How does a small protein grip a site where hydrophobic side chains lie among charged and polar ones? The target, a ribulose-5-phosphate 4-epimerase-related epimerase and aldolase from Actinomycetes, offers valines and alanines on a helical surface, bordered by glutamines and aspartates.

Target sequence: MPMSAPSLRDQVADVARRLAAEGLLIGTAGNVSVRVDDHLAITGTGVVLADCSAYDVTVVSLSGDVVDGSVAPSSELDLHCRVYERTDAQAIVHTHAPFGTAVACVSGLTSLPVLHYQQLGLGGAIPIAPYATFGSPELADIVADALVDTQVALMANHGSVARGSSLADAVENALLLEWLATLFHRTCSMGRPRELTADEQQSTVAQAVRLDYGTPQEKRT

Starting minibinder, 64 residues: MRKMNFKAFLEFLRAVIKAEREGDRAELERLQNDPDFALLQDYAGEKLGLSPEALWEFLRDIAR

Predicted complex (target, then binder):
Amino acid sequence: MPMSAPSLRDQVADVARRLAAEGLLIGTAGNVSVRVDDHLAITGTGVVLADCSAYDVTVVSLSGDVVDGSVAPSSELDLHCRVYERTDAQAIVHTHAPFGTAVACVSGLTSLPVLHYQQLGLGGAIPIAPYATFGSPELADIVADALVDTQVALMANHGSVARGSSLADAVENALLLEWLATLFHRTCSMGRPRELTADEQQSTVAQAVRLDYGTPQEKRT
Amino acid sequence: MRKMNFKAFLEFLRAVIKAEREGDRAELERLQNDPDFALLQDYAGEKLGLSPEALWEFLRDIAR
């Protein structure tokens, strides 16, 4: 029998190790999940994500009932469930990435403004959700609200959450968020950040549409 | 409530612009009657500041 695609538990574990290798995770902090139907596979509590294996991934229902697995699910399970409930997300990545977290620690800052045209793909300005205790229902509500309109959110004095249509998409969104936070930091060290205006964002959208029109067209029938 | 993301927004825009450019009135009617057309309008308003009327001007400008 030829080998098929990796199991969902293997895929979640691979992503967790990748995020650690990319420097987005510290120790047991952070968590990853993927949704299939009315269940999700999520990293377990107390797992060192750099060493995460399929054994460390737990399958739960969206109501939070453990269906399969030997490790208790992440203490932030409620956050993942709430995001799946309120959005069309199919995968969620929560990190303590250093630059995104640092931006989330800036007093009085409520969003990352649109500094780069690629940020439009995440939904524009990135919200910084107010502080709430990790693992609390309040945090889950606040983060799910922020993610209705965006692919990513920062959490004040905590970290970040990225959602996606797949694990790969959620990882790419998490990496772009960290790059944008790094960009913001560098920009602020050099001077006053300049945001893209509404007209410039509209022009960017128009060009994205036109470039797809620039490829050779099939004959119409 | 489902929300349109940027990729879906661009895909829907491209479909409308193609139909507009080709003068395909049947396809334009089909797209305007698609349940997702309201999501397109909401996205344009919320993220780009385009009213429904301004969205049509924007689309026609691209289609030229």

All structures and shifts in binding described here come from computation, not experiment. Each candidate is built on and compared with the reference, the best design so far, which is initially the starting sequence. Residues belong to the binder unless marked as the target's.

What follows from K to Y at position 3, R to H at 14 and F to Q at 58? The combination is predicted to be very harmful. In the reference, K3 and R14 form salt bridges with target D149 and D212, while F58 covers target Q202, V205 and A206. The candidate has no reliable placement, but losing both charges and a hydrophobic ring is a plausible cause.

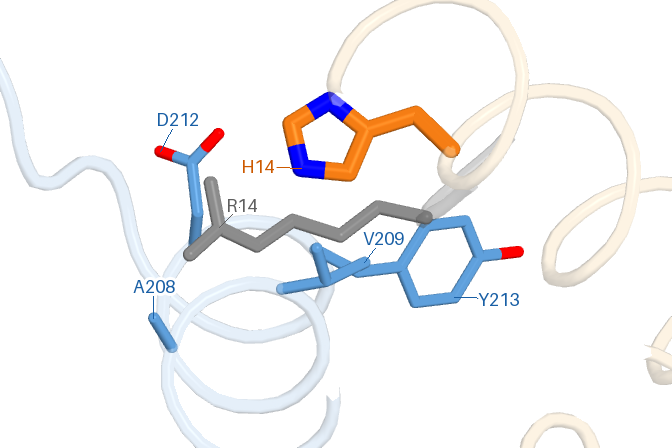
R to H at position 14, with the old side chain gray, the new one orange and target A208, V209, D212 and Y213 blue. Only one of the repeated predictions is pictured each time, with dashes for its possible hydrogen bonds; the text counts only contacts that most of the models share.

How about K to H at position 3, I to V at 17 and L to N at 48? These are predicted to be strongly harmful, leaving the binding mode uncertain. I17 lies against target V209 and Y213, and L48 against target Q201 and V205. Polar asparagine may cover that valine poorly, and K3's salt bridge is again at risk.

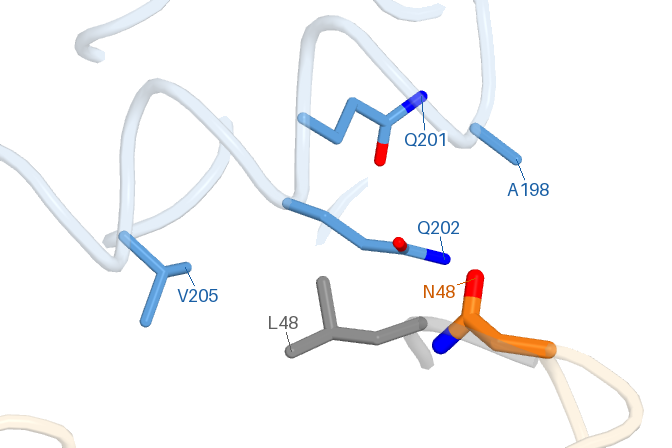
L to N at position 48, overlaid on the reference pose beside target Q201, Q202 and V205.

What comes of L to P at position 13, K to V at 18, K to H at 47 and F to I at 58? A very harmful effect is predicted, with no dependable complex. Proline probably disrupts helix 1 where L13 meets target V209, and histidine may not reach the backbone of target G123 and D149, to which K47 hydrogen-bonds.

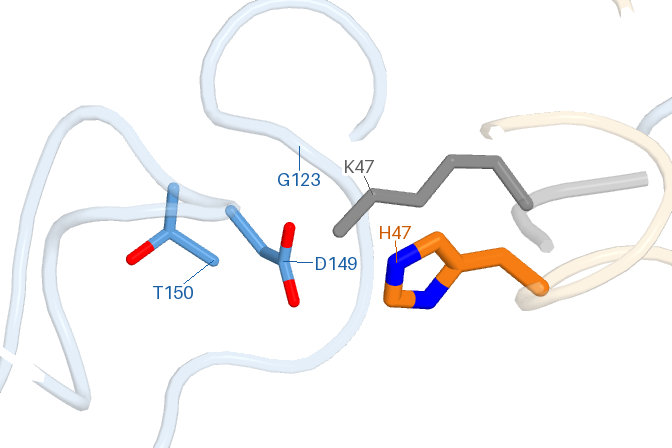
K to H at position 47, overlaid on the reference pose beside target G123, D149 and T150.

How do F to M at position 6, L to W at 10, I to W at 17 and F to I at 58 fare? They are predicted to be severely harmful, and the new contacts are uncertain. F6 normally rests on target L120, G121 and V205. Removing two interface rings while adding bulky tryptophans to helix 1 may spoil the fit.

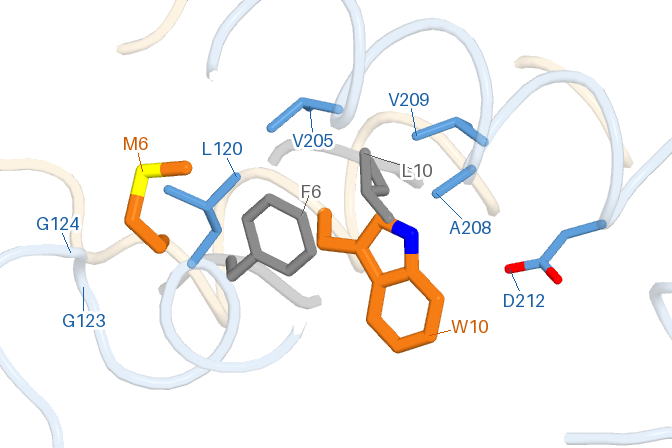
F to M at position 6 and L to W at 10, near target L120, V205, A208 and V209.

And F to L at position 6, R to Y at 21 and K to H at 47? This set is also predicted to be very harmful. It alters the F6 ring, R21's contact with target Y213 and K47's hydrogen bonding, but without a trustworthy model the damage cannot be located.

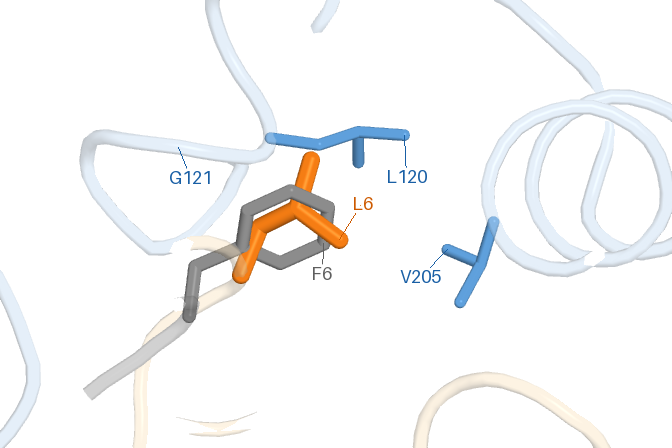
F to L at position 6, beside target L120, G121 and V205.

What happens with N to T at position 5 and E to R at 46? The pair is predicted to be very helpful and becomes the reference. E46, on helix 3, holds a negative charge near target D149, whereas R46 forms a salt bridge with it. Turning repulsion into attraction is the likeliest explanation, since position 5 stays peripheral and both R21 and K47 lose some packing.

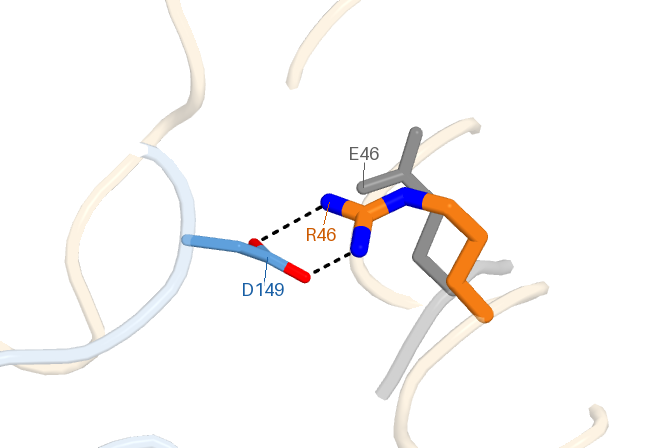
E to R at position 46, beside target D149.

What of R to E at position 14, D to A at 61 and I to R at 62? Together they are predicted to be highly harmful. E14 gains hydrogen bonds to target Y213, G214 and T215, but now faces target D212 with a like charge. A61 loses a salt bridge to target R210, while R62 still touches target A206. The electrostatic losses seem to outweigh the new bonds.

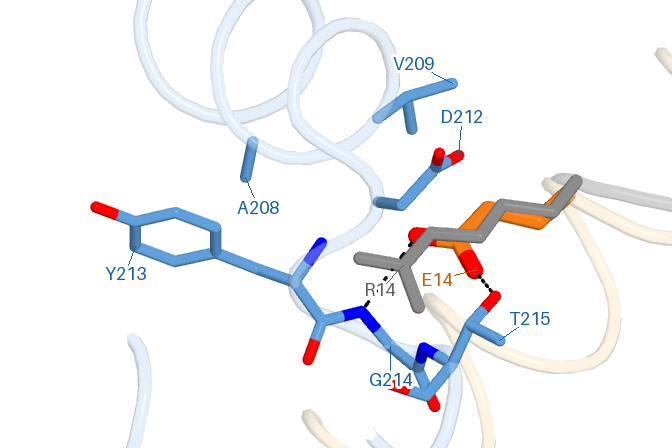
R to E at position 14, with target D212, Y213, G214 and T215.

Where do T to N at position 5, R to K at 14 and I to V at 17 lead? They are predicted to be helpful, and all are carried forward. K14 keeps the salt bridge to target D212 and hydrogen-bonds to the backbone of target Y213 instead of A208. V17 sits against target V209, which I17 only grazes in the reference, and I62 now reaches it too. Better coverage of this valine may explain the gain.

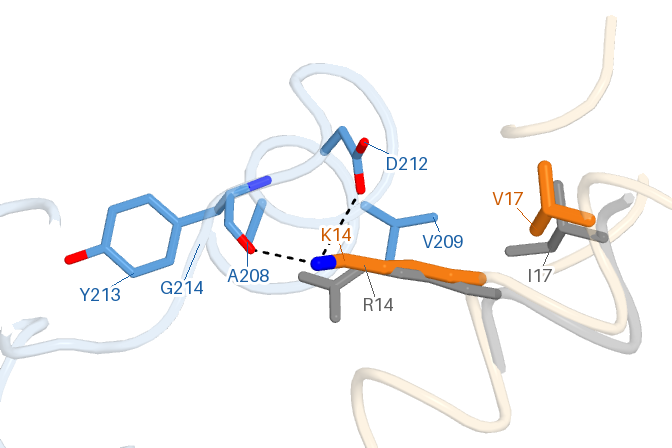
R to K at position 14 and I to V at 17, near target V209, D212 and Y213.

How does a candidate with N to Q at position 5, L to F at 10, G to H at 49 and F to N at 58 compare? Its mutations are predicted to be harmful. Q5 gains a hydrogen bond to the backbone of target V148, and F10 reaches target V209. However, N58 makes no lasting contact and F6 leaves target V205, so uncovering that valine probably costs more than the additions return.

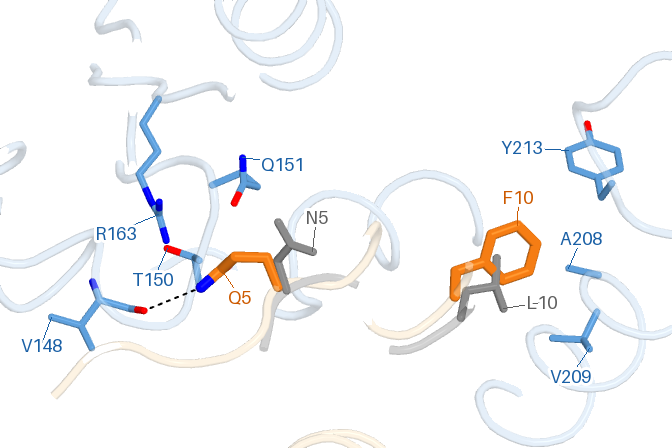
L to F at position 10 and N to Q at 5, with target V148, Q151, A208 and V209.

What results from V to K at position 17, G to Q at 49 and F to V at 58? The trio is predicted to be very harmful, and no clear binding mode emerges. Lysine brings charge to a position facing hydrophobic target V209, and valine may be too small to replace the F58 ring.

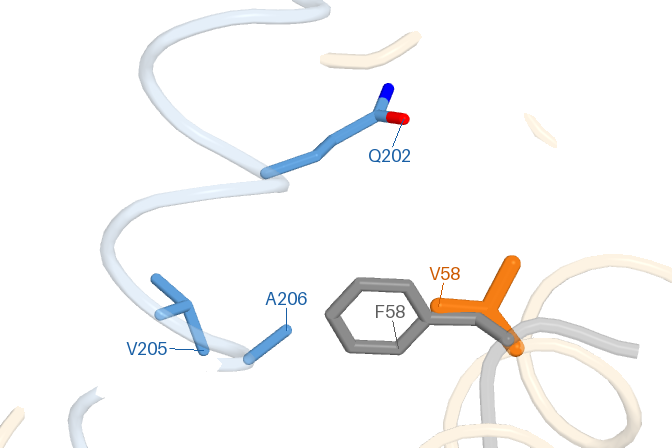
F to V at position 58, overlaid on the reference pose beside target Q202, V205 and A206.

What about F to D at position 6, L to H at 10 and F to W at 58? These are predicted to be strongly harmful. W58 keeps the old ring's partners, but D6 abandons target L120, G121 and V205 for target G123 and Q151. H10 only brushes the surface, and K14 and K47 lose packing. Making this face of helix 1 polar appears to loosen it.

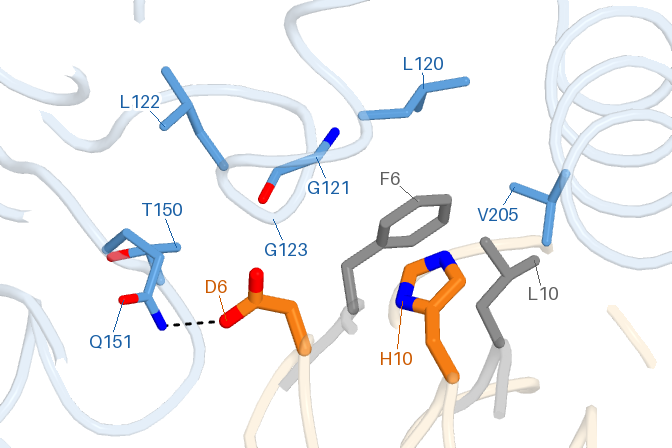
F to D at position 6 and L to H at 10, near target L120, G123, Q151 and V205.

What do K to S at position 14 and I to Y at 62 do? Their effect is predicted to be very harmful, with no credible placement. Serine cannot supply the salt bridge to target D212, and tyrosine may be too large where I62 fits against target A206 and V209.

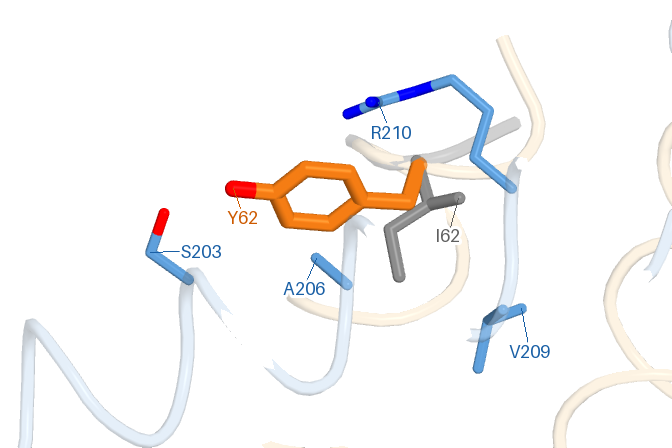
I to Y at position 62, beside target A206, V209 and R210.

How do F to W at position 9, F to Y at 58 and I to V at 62 turn out? Though conservative, they are predicted to be severely harmful. W9 gains contact with target V205, and V62 keeps its partners. Y58 leaves target V205 and hydrogen-bonds to the backbone of target Q202 and A206. L10 and K47 also lose contacts, suggesting a wider shift in the interface.

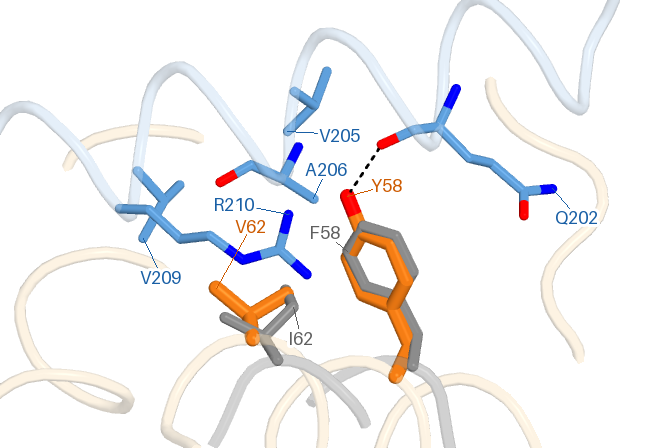
F to Y at position 58 and I to V at 62, with target Q202, V205, A206 and V209.

And K to R at position 47, L to F at 48 and L to D at 50? This group is predicted to be very harmful, and its contacts cannot be assigned. In the reference, K47 bonds to the target backbone while both leucines lean on target Q202. Extra bulk and a new negative charge may not fit there.

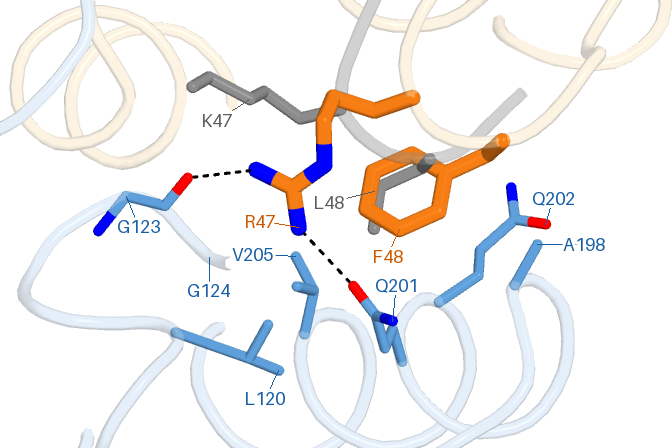
L to F at position 48 and K to R at 47, near target G123, Q201, Q202 and V205.

What is the effect of V to E at position 17, R to T at 21, Y to W at 43 and F to G at 58? It is predicted to be highly harmful, with no convincing complex. Glycine removes the ring over target V205 and may destabilize helix 4, while glutamate seems a poor partner for target V209.

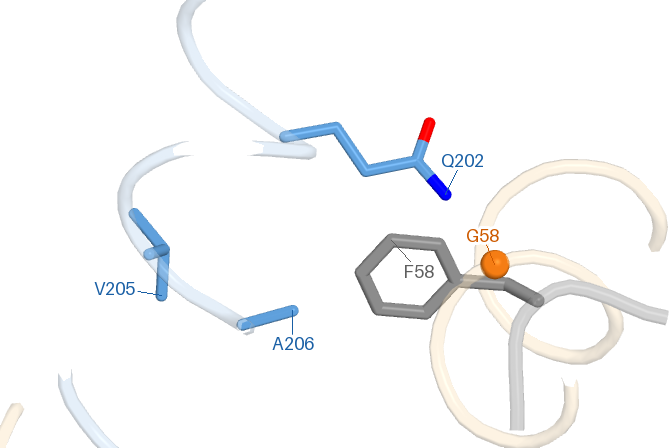
F to G at position 58, beside target Q202, V205 and A206.

Where do R to E at position 46, E to S at 53 and F to W at 58 leave the design? They are predicted to be harmful. Position 53 has no stable target contact and W58 retains the same partners. Suspicion therefore falls on renewed repulsion between E46 and target D149, even though K3 gains a salt bridge to that aspartate.

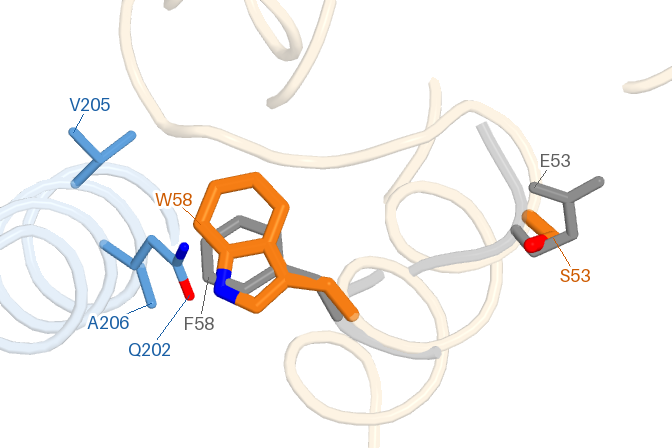
F to W at position 58 and E to S at 53, with target Q202, V205 and A206.

What comes of A to Q at position 8, E to D at 22, R to K at 30 and L to I at 59? The set is predicted to be helpful and joins the reference. Q8 just grazes target D88, and the others make no persistent target contact before or after, so the contacts do not explain the gain.

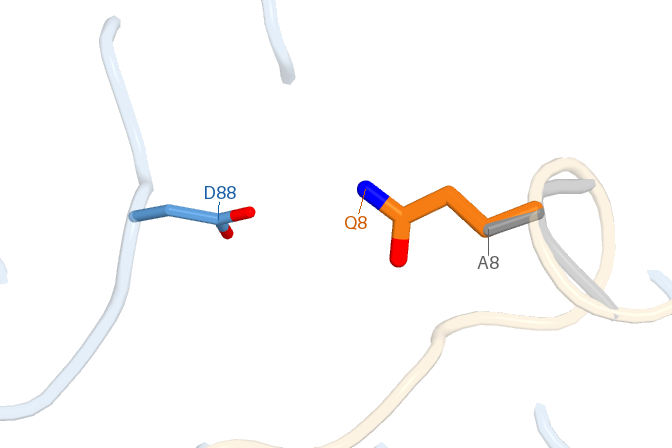
A to Q at position 8, beside target D88.

How do F to V at position 6, K to L at 18 and R to L at 21 fare? A harmful effect is predicted. Both leucines rest on target Y213, but V6 loses target L120 and V205 and lies toward target G123 and Q151. L10, K14 and K47 also shed contacts, suggesting that the F6 ring helps seat the binder.

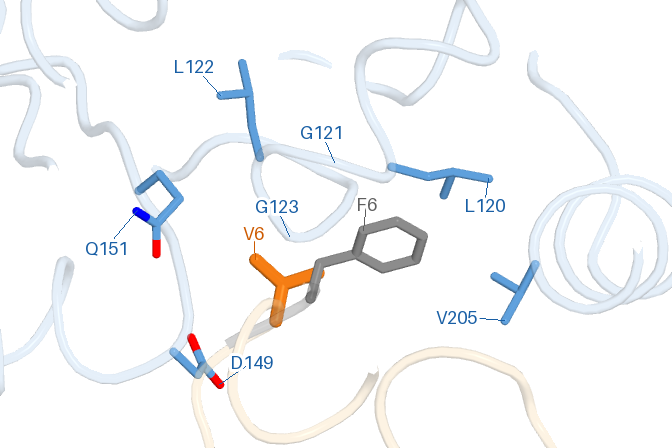
F to V at position 6, near target L120, G121, G123, Q151 and V205.

The best design overall carries Q8, K14, V17, D22, K30, R46 and I59, and is predicted to bind far better than the start.

Its sequence: MRKMNFKQFLEFLKAVVKAERDGDRAELEKLQNDPDFALLQDYAGRKLGLSPEALWEFIRDIAR

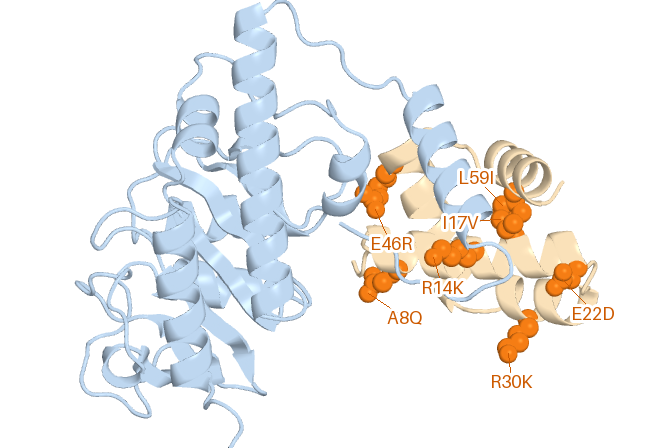
The whole final complex, with the target pale blue, the binder pale orange and side chains that differ from the start as orange spheres.

The predictions favor a hydrophobic center with positive charges at its edges. F6, L48 and F58 cover target V205, while L13, V17 and I62 surround target V209. Phenylalanine appears best at positions 6 and 58, and aliphatic side chains at the others. Lysine or arginine at 14 pairs with target D212, and R46 and K47 pair with target D149, with K47 also bonding to the target backbone.

Because mutations come in groups, each preference is an inference. On that basis, the predictions argue against acids facing the target's aspartates, polar or smaller replacements for the two rings, added bulk at snug contacts, and proline or glycine within the binding helices.